# Tuning an antibody Fv against an archaeal DUF4872 domain-containing protein

The target is a DUF4872 domain-containing protein from Archaea: MPTKMLKNAASNLLRSVPPQNAFYFYRAMGAPTGAAARNLPDFLGIINTIDITSLQFHLGRGDFENWVKMLGDNTLAKQLAGLKDKQLRGEQLRSELVDAVKARLTTLQKTSP

The starting Fv, numbered sequentially along each chain: VH: QVQLQESGPGLVKPSETLSLTCTVSGFSVSGNNWHWVRQAPGKGLEWLGVIKNARRTEYNTPFTSRLTISVDTSKNQFSLKLSSVTAADTAVYYCARNKTGGLEHWGQGTLVTVSS VL: EIVLTQSPDFQSVTPKEKVTITCRASQSVYIDLHWYQQKPDQSPKLLIKHAKQLESGIPSRFSGSGSGTDFTLTINSLEAEDAATYYCQQSFSSPLTFGQGTKLEIK

Co-folded model of the target and the binder:
Amino acid sequence: MPTKMLKNAASNLLRSVPPQNAFYFYRAMGAPTGAAARNLPDFLGIINTIDITSLQFHLGRGDFENWVKMLGDNTLAKQLAGLKDKQLRGEQLRSELVDAVKARLTTLQKTSP
Amino acid sequence: QVQLQESGPGLVKPSETLSLTCTVSGFSVSGNNWHWVRQAPGKGLEWLGVIKNARRTEYNTPFTSRLTISVDTSKNQFSLKLSSVTAADTAVYYCARNKTGGLEHWGQGTLVTVSS
Amino acid sequence: EIVLTQSPDFQSVTPKEKVTITCRASQSVYIDLHWYQQKPDQSPKLLIKHAKQLESGIPSRFSGSGSGTDFTLTINSLEAEDAATYYCQQSFSSPLTFGQGTKLEIK
Repeated sequence: MPTKMLKNAASNLLRSVPPQNAFYFYRAMGAPTGAAARNLPDFLGIINTIDITSLQFHLGRGDFENWVKMLGDNTLAKQLAGLKDKQLRGEQLRSELVDAVKARLTTLQKTSP
Repeated sequence: QVQLQESGPGLVKPSETLSLTCTVSGFSVSGNNWHWVRQAPGKGLEWLGVIKNARRTEYNTPFTSRLTISVDTSKNQFSLKLSSVTAADTAVYYCARNKTGGLEHWGQGTLVTVSS
Repeated sequence: EIVLTQSPDFQSVTPKEKVTITCRASQSVYIDLHWYQQKPDQSPKLLIKHAKQLESGIPSRFSGSGSGTDFTLTINSLEAEDAATYYCQQSFSSPLTFGQGTKLEIK
């Protein structure tokens, strides 16, 4: 359904949020990495290279799906929530997470002006 | 410390199946993304496909009907089969590893010539 | 499919000079653009990943810049051993694609 999402909706999902709504990456409770994502492209760039312990920490807590839901992307949020059920380990987790975000960004690019 | 080594026949007859194996040392084949790339003599690099996490494959569009990439975790190897070859498939074939960005490690390459 | 167009196709350069190679993507690849060096009869070697990250063991005279559709590889003081063909490659969308290559020669 190629025109189901309005072009304004795709642009809104790609928007940058203010710093108070950014995703701040941690390795564990109280252990910040210093990395922050203000939009989905930033998020993709960070998850590609950040320490795997950060990805494991946030996925296990549901932090990723909650953040993309806050952006308004319920489709991506559902995909990310589903990754917890796959019991992925190490770099397998990164690969699946990265692929999901890339596929979503590709779809949003095609529907954006 | 990471080593990738291509092996297989250097000469393949037209219409037959090109079969190559990449032997991996220094890392487990099950945890990364493993690619095949080729380069025809005097030409640029052409991506063929990838096997991700020892289970999911993606193939470049022209090859979807005749390319198979598979993994053998017990031997720490991954393989390429390209069916119905023609002279246009003559190239140096490389195996390569992707972990976090780009193709970080490459084999030495093996020339495969398709000729009667 | 995302097409990567490199410029120039060929460049003859003097040692110690600065070299700039560009790569233009037909659509945004964000930062998923990588640069490789290939010397004659050798495998490609990763120089830069994610547009700007210098790979371990690569001399600091190499640098990368850009995001989205426009990317640049820079060699700040060319050495004789830098004579090679350089490729950009995107890993944002399947199928993965390479640029057509830029051959650098030493005068």

Every structure and outcome here is computed, and none comes from a measurement.

## 1. VH Thr100→Arg

What happens when a long, positive arginine replaces this small threonine in CDR-H3?

Result: The edit is computed to be unfavorable. VH Thr100 only grazes target Asn48, Thr49, Glu91 and Arg94. The variant cannot be placed reliably on the target, so contacts do not explain the loss. The starting design remains the template, the best design so far and the base for the next variant.

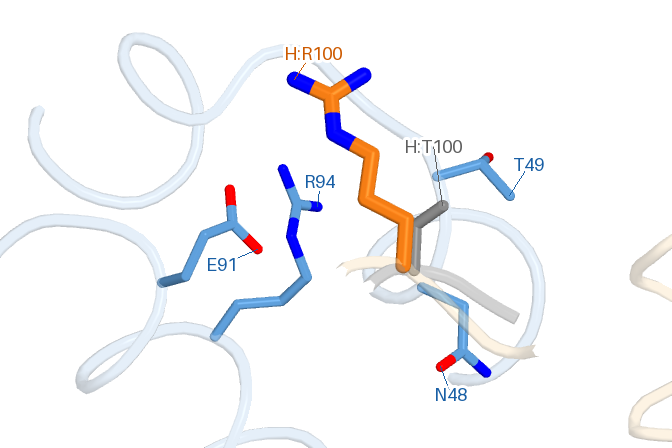
VH Thr100→Arg, with the old side chain in gray, the new one in orange, and target Asn48, Thr49, Glu91 and Arg94 in blue. Here and below, any dashes link polar atoms that lie close in one sampled model; the text goes by what most predictions agree on, which may be fewer bonds.

## 2. VH Asn53→Phe

How does an aromatic ring compare with a polar amide in CDR-H2?

Result: The swap is computed to be favorable. VH Asn53 rests against target Gln92 alone, whereas phenylalanine also covers target Glu91 and Ser95. The broad ring probably suits this helical surface because even polar side chains offer carbon atoms to pack against. Although VL Asp32 loses its hydrogen bond to target Asn48, this variant becomes the template.

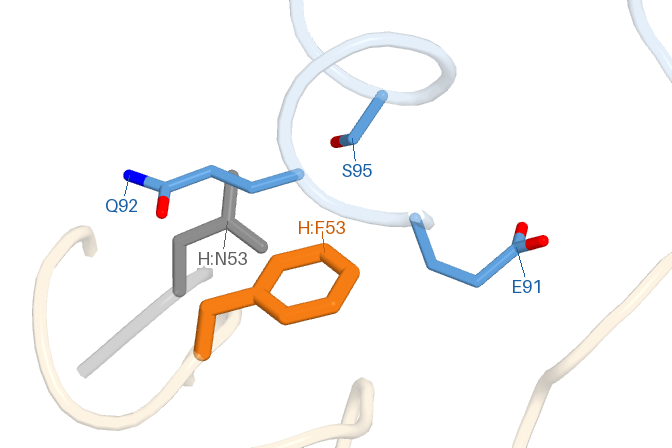
VH Asn53→Phe beside target Glu91, Gln92 and Ser95.

## 3. VH Arg56→Ser, VL Gln27→Met and VL Phe92→Val

What comes of smaller side chains in CDR-H2 and CDR-L3, plus a methionine in CDR-L1?

Result: Together they are computed to be strongly unfavorable, and the template stays. In the template, VH Arg56 forms salt bridges with target Glu96 and Asp99, VL Gln27 brushes target Gln109, and VL Phe92 lies against target Leu44, Lys102, Leu105 and Thr106. The variant has no dependable placement. Losing the charge or the ring could be responsible, but the edits are not separated.

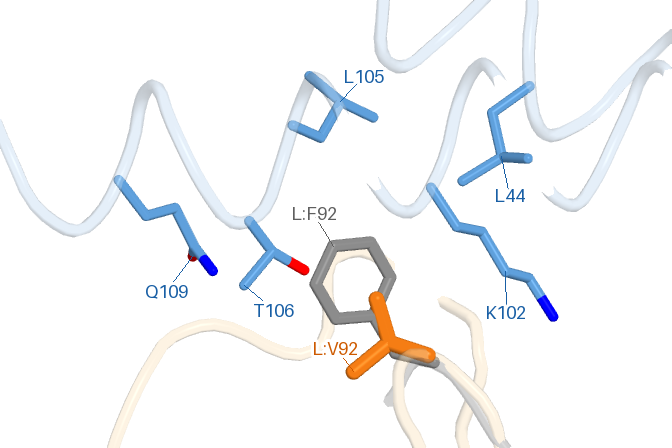
VL Phe92→Val, laid onto the template's pose, with target Leu44, Lys102, Leu105, Thr106 and Gln109.

## 4. VH Phe53→Asn and VH Arg55→Gly

What if CDR-H2 regains its asparagine and trades a nearby arginine for glycine?

Result: This pair is computed to be strongly unfavorable and is dropped. It removes the ring covering target Glu91, Gln92 and Ser95, along with an arginine that only skims target Gln92. No trustworthy complex emerges. Lost packing probably contributes, and glycine may also loosen the loop.

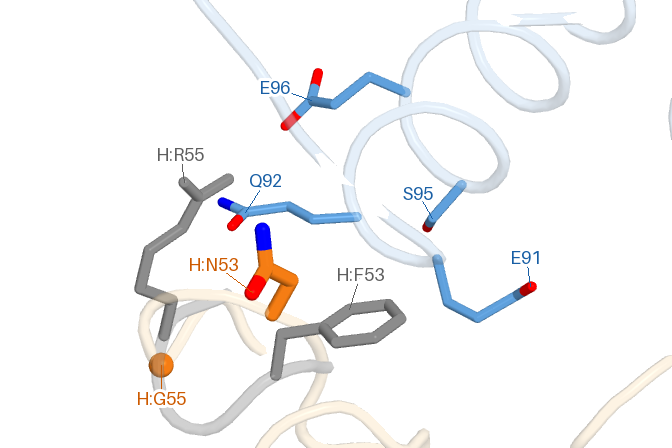
VH Phe53→Asn and VH Arg55→Gly, laid onto the template's pose, with target Glu91, Gln92, Ser95 and Glu96.

## 5. VL Ser28→Trp and VL Ser91→Gly

How does the design respond when a CDR-L1 serine grows and a CDR-L3 serine loses its side chain?

Result: The variant is computed to be strongly unfavorable, so both serines stay. VL Ser28 hydrogen-bonds to target Gln109, partly through backbone, and VL Ser91 has a backbone hydrogen bond with target Lys102. Tryptophan's bulk or glycine's flexibility might disturb these bonds, but the variant's position is too uncertain to tell.

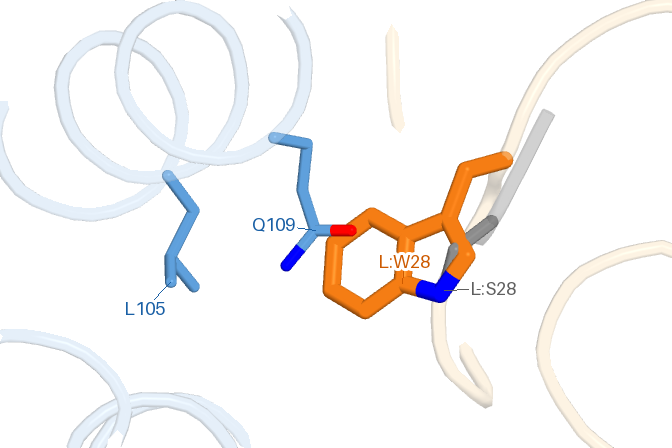
VL Ser28→Trp near target Leu105 and Gln109.

## 6. VL Gln27→His and VL Phe92→Tyr

What follows from a histidine in CDR-L1 and a hydroxyl on the CDR-L3 ring?

Result: The combination is computed to be strongly unfavorable, leaving the template unchanged. VL Gln27 has only a glancing contact with target Gln109, while VL Phe92 sits against target Leu44, Lys102, Leu105 and Thr106. A hydroxyl may be costly beside those leucines, though paired edits and the lack of a reliable complex leave this an inference.

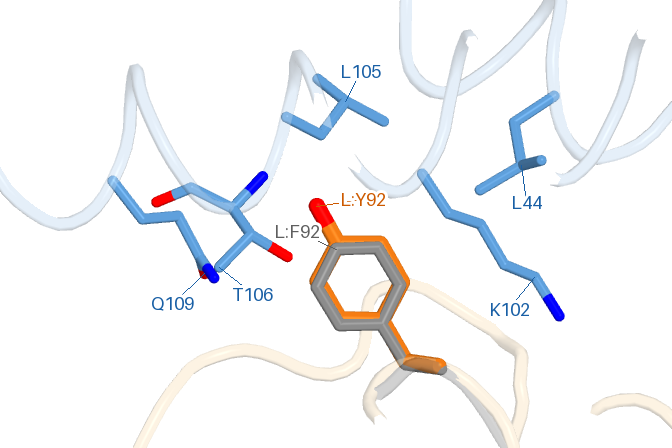
VL Phe92→Tyr, laid onto the template's pose, with target Leu44, Lys102, Leu105, Thr106 and Gln109.

## 7. VH Gly31→Asp, VH Thr100→Arg and VL Asp32→Leu

How does the CDR-H3 arginine fare alongside an aspartate in CDR-H1 and a leucine in CDR-L1?

Result: This set is computed to be strongly favorable, and all three edits enter the template. VL Leu32 gives up aspartate's salt bridge with target Lys102 and instead packs against that lysine and target Leu44, plausibly extending the nonpolar contact around VL Phe92. Where threonine grazed target Asn48 and Thr49, VH Arg100 forms a salt bridge with target Glu91, despite the like charge of target Arg94 nearby. VH position 31 makes no steady contact before or after.

Elsewhere, VL Gln27 gains a hydrogen bond to target Gln109, VL His50 gains packing against target Thr49, and VL Phe92 loses its packing against target Thr106. Arginine alone is unfavorable in variant 1, so its effect seems to depend on the surrounding sequence, and no single edit can take the credit.

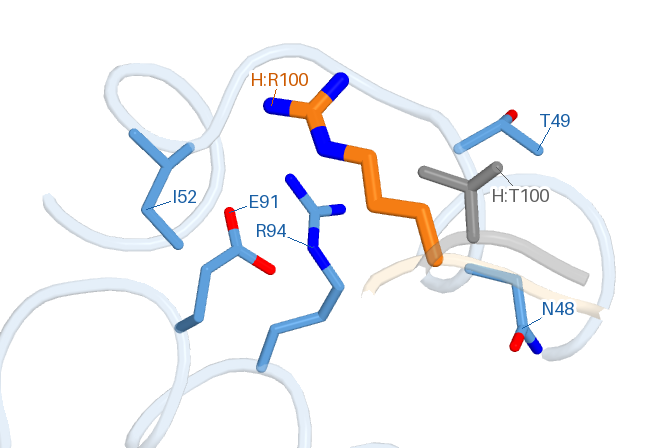
VH Thr100→Arg among target Asn48, Thr49, Ile52, Glu91 and Arg94.

## 8. VH Arg55→Leu, VL Ile31→Leu and VL Ser91→Asp

What do leucines in CDR-H2 and CDR-L1 do together with an acid in CDR-L3?

Result: Their net effect is computed to be about neutral, and they are not kept. At VH position 55, a hydrogen bond to target Gln92 fades to a light touch. VL Leu31 loses isoleucine's packing against target Gly45. VL Asp91 keeps the backbone hydrogen bond with target Lys102, which evidently does not require serine.

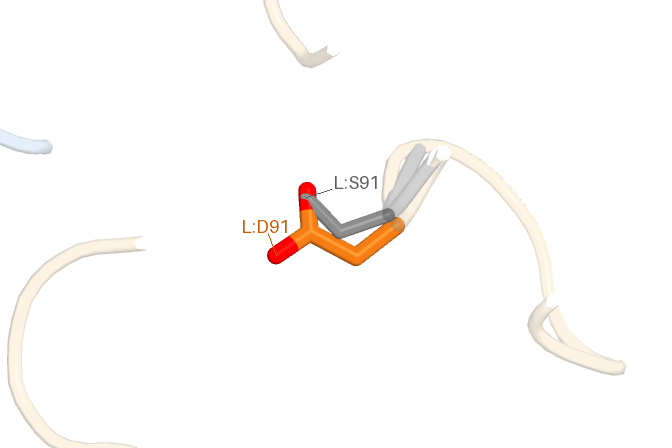
VL Ser91→Asp, with no target residue close enough to be drawn.

## 9. VH Asn98→Glu and VL Ser93→Glu

What is the effect of placing a glutamate in both CDR-H3 and CDR-L3?

Result: The pair is computed to be favorable and joins the template. Neither original residue contacts the target steadily, nor does VH Glu98. VL Glu93 just reaches target Thr106 and Lys110, where attraction to the lysine may help. Meanwhile, VH Arg100 gains packing against target Arg94, and VL Tyr30 loses packing against target Gln109. These modest shifts do not reveal which edit matters.

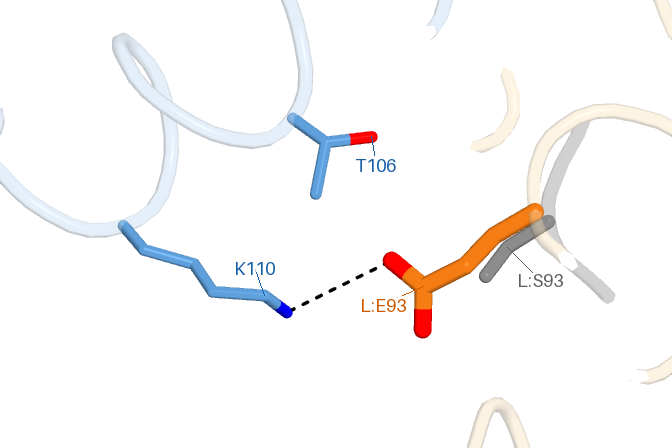
VL Ser93→Glu near target Thr106 and Lys110.

## 10. VH Ser30→Gly

Does removing this small CDR-H1 side chain make a difference?

Result: The edit is computed to be roughly neutral. Neither serine nor glycine holds a steady target contact here, which fits the lack of change. The template keeps serine.

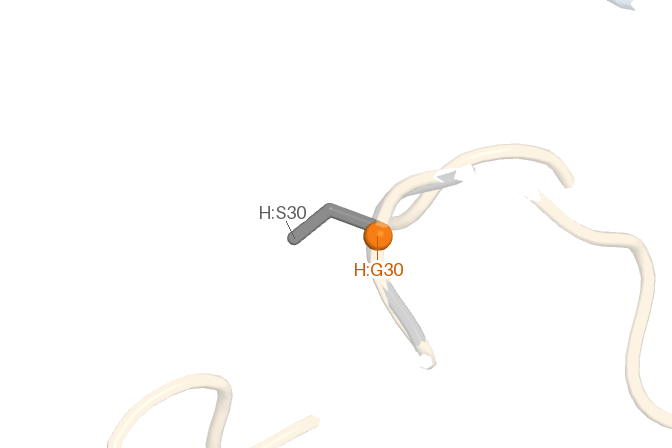
VH Ser30→Gly, with no target residue near enough to be drawn.

## 11. VL Ile31→Asn and VL Glu93→Asp

What if a CDR-L1 side chain turns polar while the CDR-L3 acid shortens?

Result: These edits are computed to be unfavorable and are set aside. VL Asn31 only brushes target Gly45, where isoleucine packed. VL Asp93 still grazes target Thr106 but no longer reaches target Lys110. VL His50 also loses its packing against target Thr49, although VL Tyr30 regains it against target Gln109. Poorer packing, the acid's shorter reach or both could account for the decline.

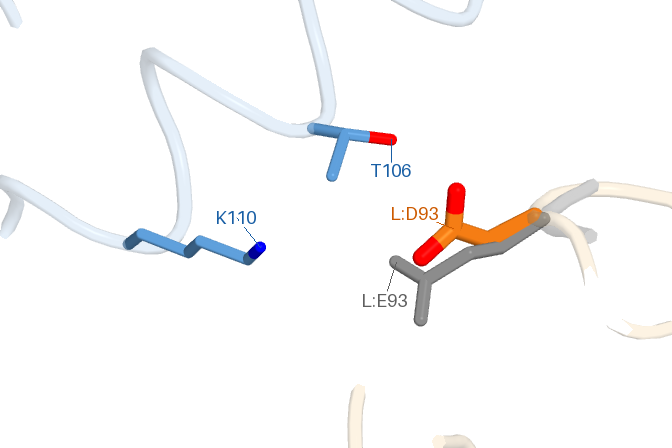
VL Glu93→Asp with target Thr106 and Lys110.

## 12. VH Arg56→Asn, VL Ser28→Met and VL Ser91→Tyr

How does removing a CDR-H2 charge combine with larger residues in CDR-L1 and CDR-L3?

Result: The outcome is computed to be unfavorable, so the template stands. VH Asn56 has no steady contact to replace arginine's salt bridge with target Asp99. VL Met28 leans on target Gln109 in place of a backbone hydrogen bond. That glutamine also loses its hydrogen bond with VL Gln27 and gains packing from VL Tyr30. VL Tyr91 retains the backbone bond with target Lys102. The lost polar contacts probably outweigh the added packing.

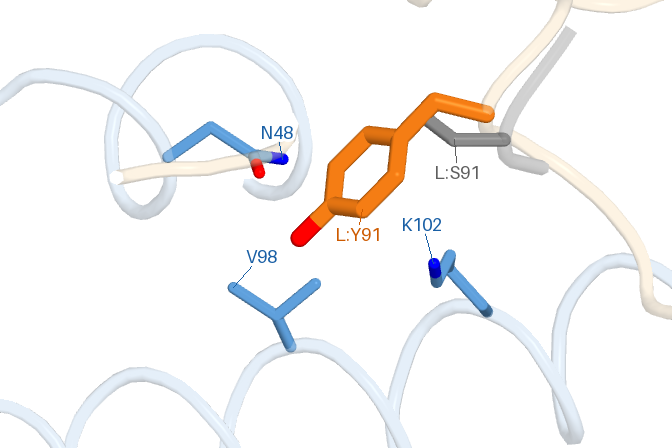
VL Ser91→Tyr with target Asn48, Val98 and Lys102.

## 13. VH Phe53→Leu, VL Ser28→Gly and VL Phe92→Ile

What happens when branched side chains replace the phenylalanines in CDR-H2 and CDR-L3, and CDR-L1 takes a glycine?

Result: The trio is computed to be strongly unfavorable and is discarded. In the template, VH Phe53 covers target Glu91, Gln92 and Ser95, VL Phe92 meets target Leu44, Lys102, Leu105 and Thr106, and VL Ser28 has a backbone hydrogen bond with target Gln109. The variant finds no reliable fit. Nonpolar character may be a poor substitute for ring shape, though glycine could contribute too.

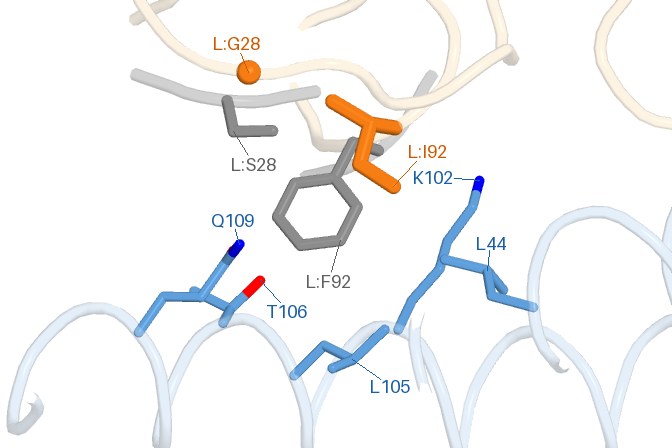
VL Phe92→Ile and VL Ser28→Gly with target Leu44, Lys102, Leu105, Thr106 and Gln109.

## 14. VH Phe53→Ser and VL Ile31→His

How do polar replacements behave at these nonpolar positions in CDR-H2 and CDR-L1?

Result: They are computed to be unfavorable, and neither is carried forward. VH Ser53 keeps the packing against target Gln92 but loses it at target Glu91 and Ser95. VL His31 gives up the contact with target Gly45. A salt bridge regained between VH Arg56 and target Glu96 apparently does not compensate.

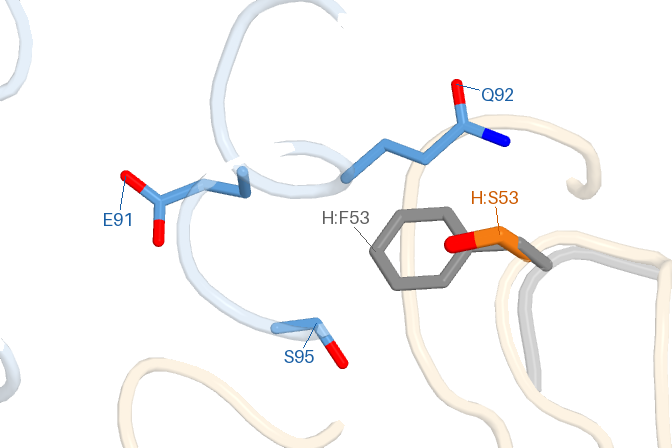
VH Phe53→Ser beside target Glu91, Gln92 and Ser95.

## 15. VH Ser30→Gly and VH Gly101→Ser

What if CDR-H1 loses a serine and CDR-H3 gains one?

Result: The exchange is computed to be about neutral, and the template is retained. VH position 30 still has no steady contact. Unlike glycine, VH Ser101 hydrogen-bonds to target Asn48, and VH Arg100 adds a hydrogen bond to the backbone of target Thr49. Such bonds may only repay the cost of taking polar groups out of water.

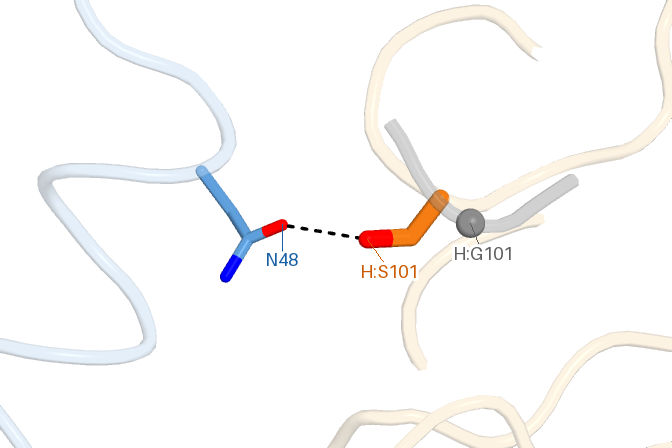
VH Gly101→Ser near target Asn48.

## 16. VH Phe53→Val

How does a compact nonpolar residue compare with the CDR-H2 ring when nothing else is edited?

Result: Valine is computed to be unfavorable, so phenylalanine stays. Like asparagine and serine, it packs against target Gln92 without covering target Glu91 and Ser95. VH Arg56 again picks up a salt bridge with target Glu96. This isolated edit suggests that VH position 53 needs breadth and reach, which a small nonpolar residue cannot supply.

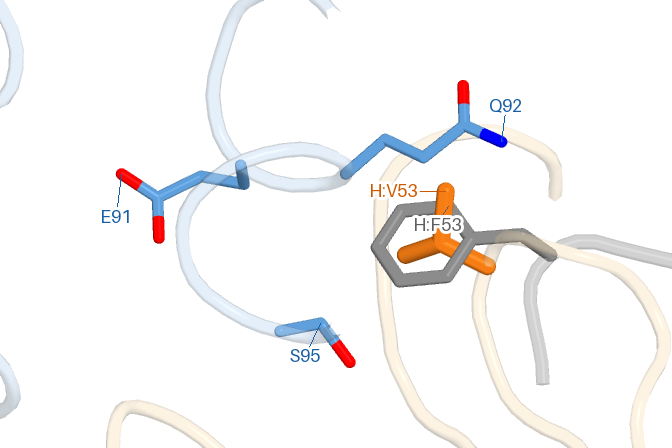
VH Phe53→Val beside target Glu91, Gln92 and Ser95.

## 17. VH Asn33→His, VH Gly101→Ser and VL Leu96→Tyr

What comes of larger side chains with polar groups in CDR-H1, CDR-H3 and CDR-L3?

Result: Overall the variant is computed to be roughly neutral and is not adopted. VH His33 turns a faint contact with target Ser95 into a hydrogen bond. VH Ser101 and VL Tyr96 newly graze target Asn48 and Lys102, respectively, and VH Arg100 bonds to the backbone of target Thr49. Again, extra polar contacts bring no clear predicted gain.

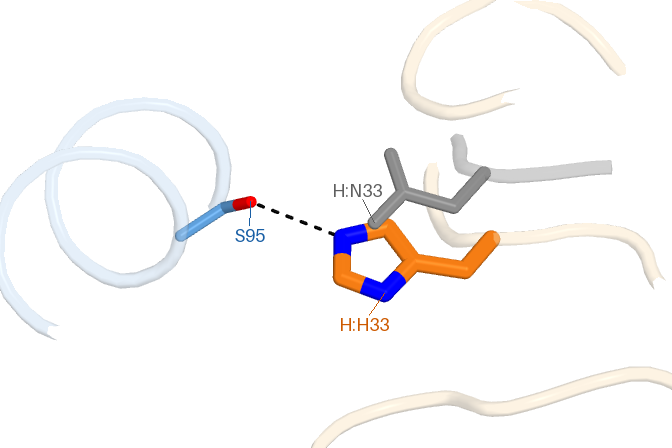
VH Asn33→His near target Ser95.

## 18. VL Ser28→Thr and VL Phe92→His

What do an extra methyl group in CDR-L1 and a smaller, polar ring in CDR-L3 bring?

Result: This pairing is computed to be strongly unfavorable, and the template holds. VL His92 still packs against target Lys102 and now hydrogen-bonds to target Thr106, but loses target Leu44 and Leu105. VL Thr28 trades the backbone hydrogen bond with target Gln109 for packing, and VL Gln27 loses its bond to the same residue. Losing the leucine contacts is a plausible cause, though the CDR-L1 changes may share in it.

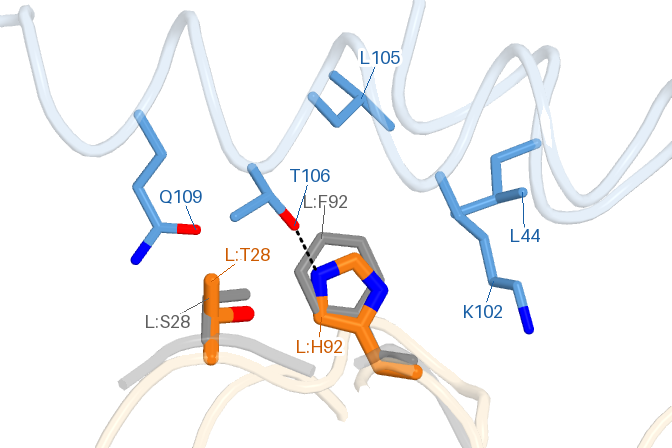
VL Phe92→His and VL Ser28→Thr with target Leu44, Lys102, Leu105, Thr106 and Gln109.

## What this target wants from a binder

The best design is variant 9, which carries VH Gly31→Asp, Asn53→Phe, Asn98→Glu and Thr100→Arg, with VL Asp32→Leu and Ser93→Glu. It is computed to be far more favorable than the start, with moderate confidence in its predicted interface.

Its sequence is: VH: QVQLQESGPGLVKPSETLSLTCTVSGFSVSDNNWHWVRQAPGKGLEWLGVIKFARRTEYNTPFTSRLTISVDTSKNQFSLKLSSVTAADTAVYYCAREKRGGLEHWGQGTLVTVSS VL: EIVLTQSPDFQSVTPKEKVTITCRASQSVYILLHWYQQKPDQSPKLLIKHAKQLESGIPSRFSGSGSGTDFTLTINSLEAEDAATYYCQQSFESPLTFGQGTKLEIK

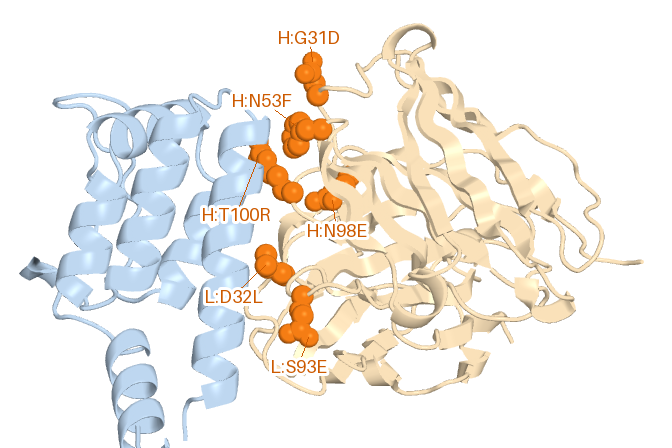
The whole final complex, with the target in pale blue, the binder in pale orange and side chains that differ from the start as orange spheres.

The predictions favor nonpolar cover over the helical patch around target Leu44, Lys102 and Leu105, supplied by VL Tyr30, Leu32 and Phe92. Beside it, VL Ile31 rests on target Gly45, and VL His50 on target Asn48 and Thr49. They also favor a broad ring at VH position 53 across target Glu91, Gln92 and Ser95, the preference best supported by single edits.

Around these contacts, the favored design pairs positive side chains with target acids: VH Lys52 and Arg56 with target Asp99, and VH Arg100 with target Glu91, although that arginine appears in a gain only alongside other edits. VL Gln27, Ser28 and Tyr30 hydrogen-bond to target Gln109, while the backbone bond between VL position 91 and target Lys102 persists with serine, aspartate or tyrosine.

The predictions argue against shrinking VH Phe53. Every variant that replaces VL Phe92, VL Ser28 or VH Arg56 is also unfavorable, though each carries other edits. Extra hydrogen bonds to target Asn48, Thr49 or Ser95 offer little predicted benefit.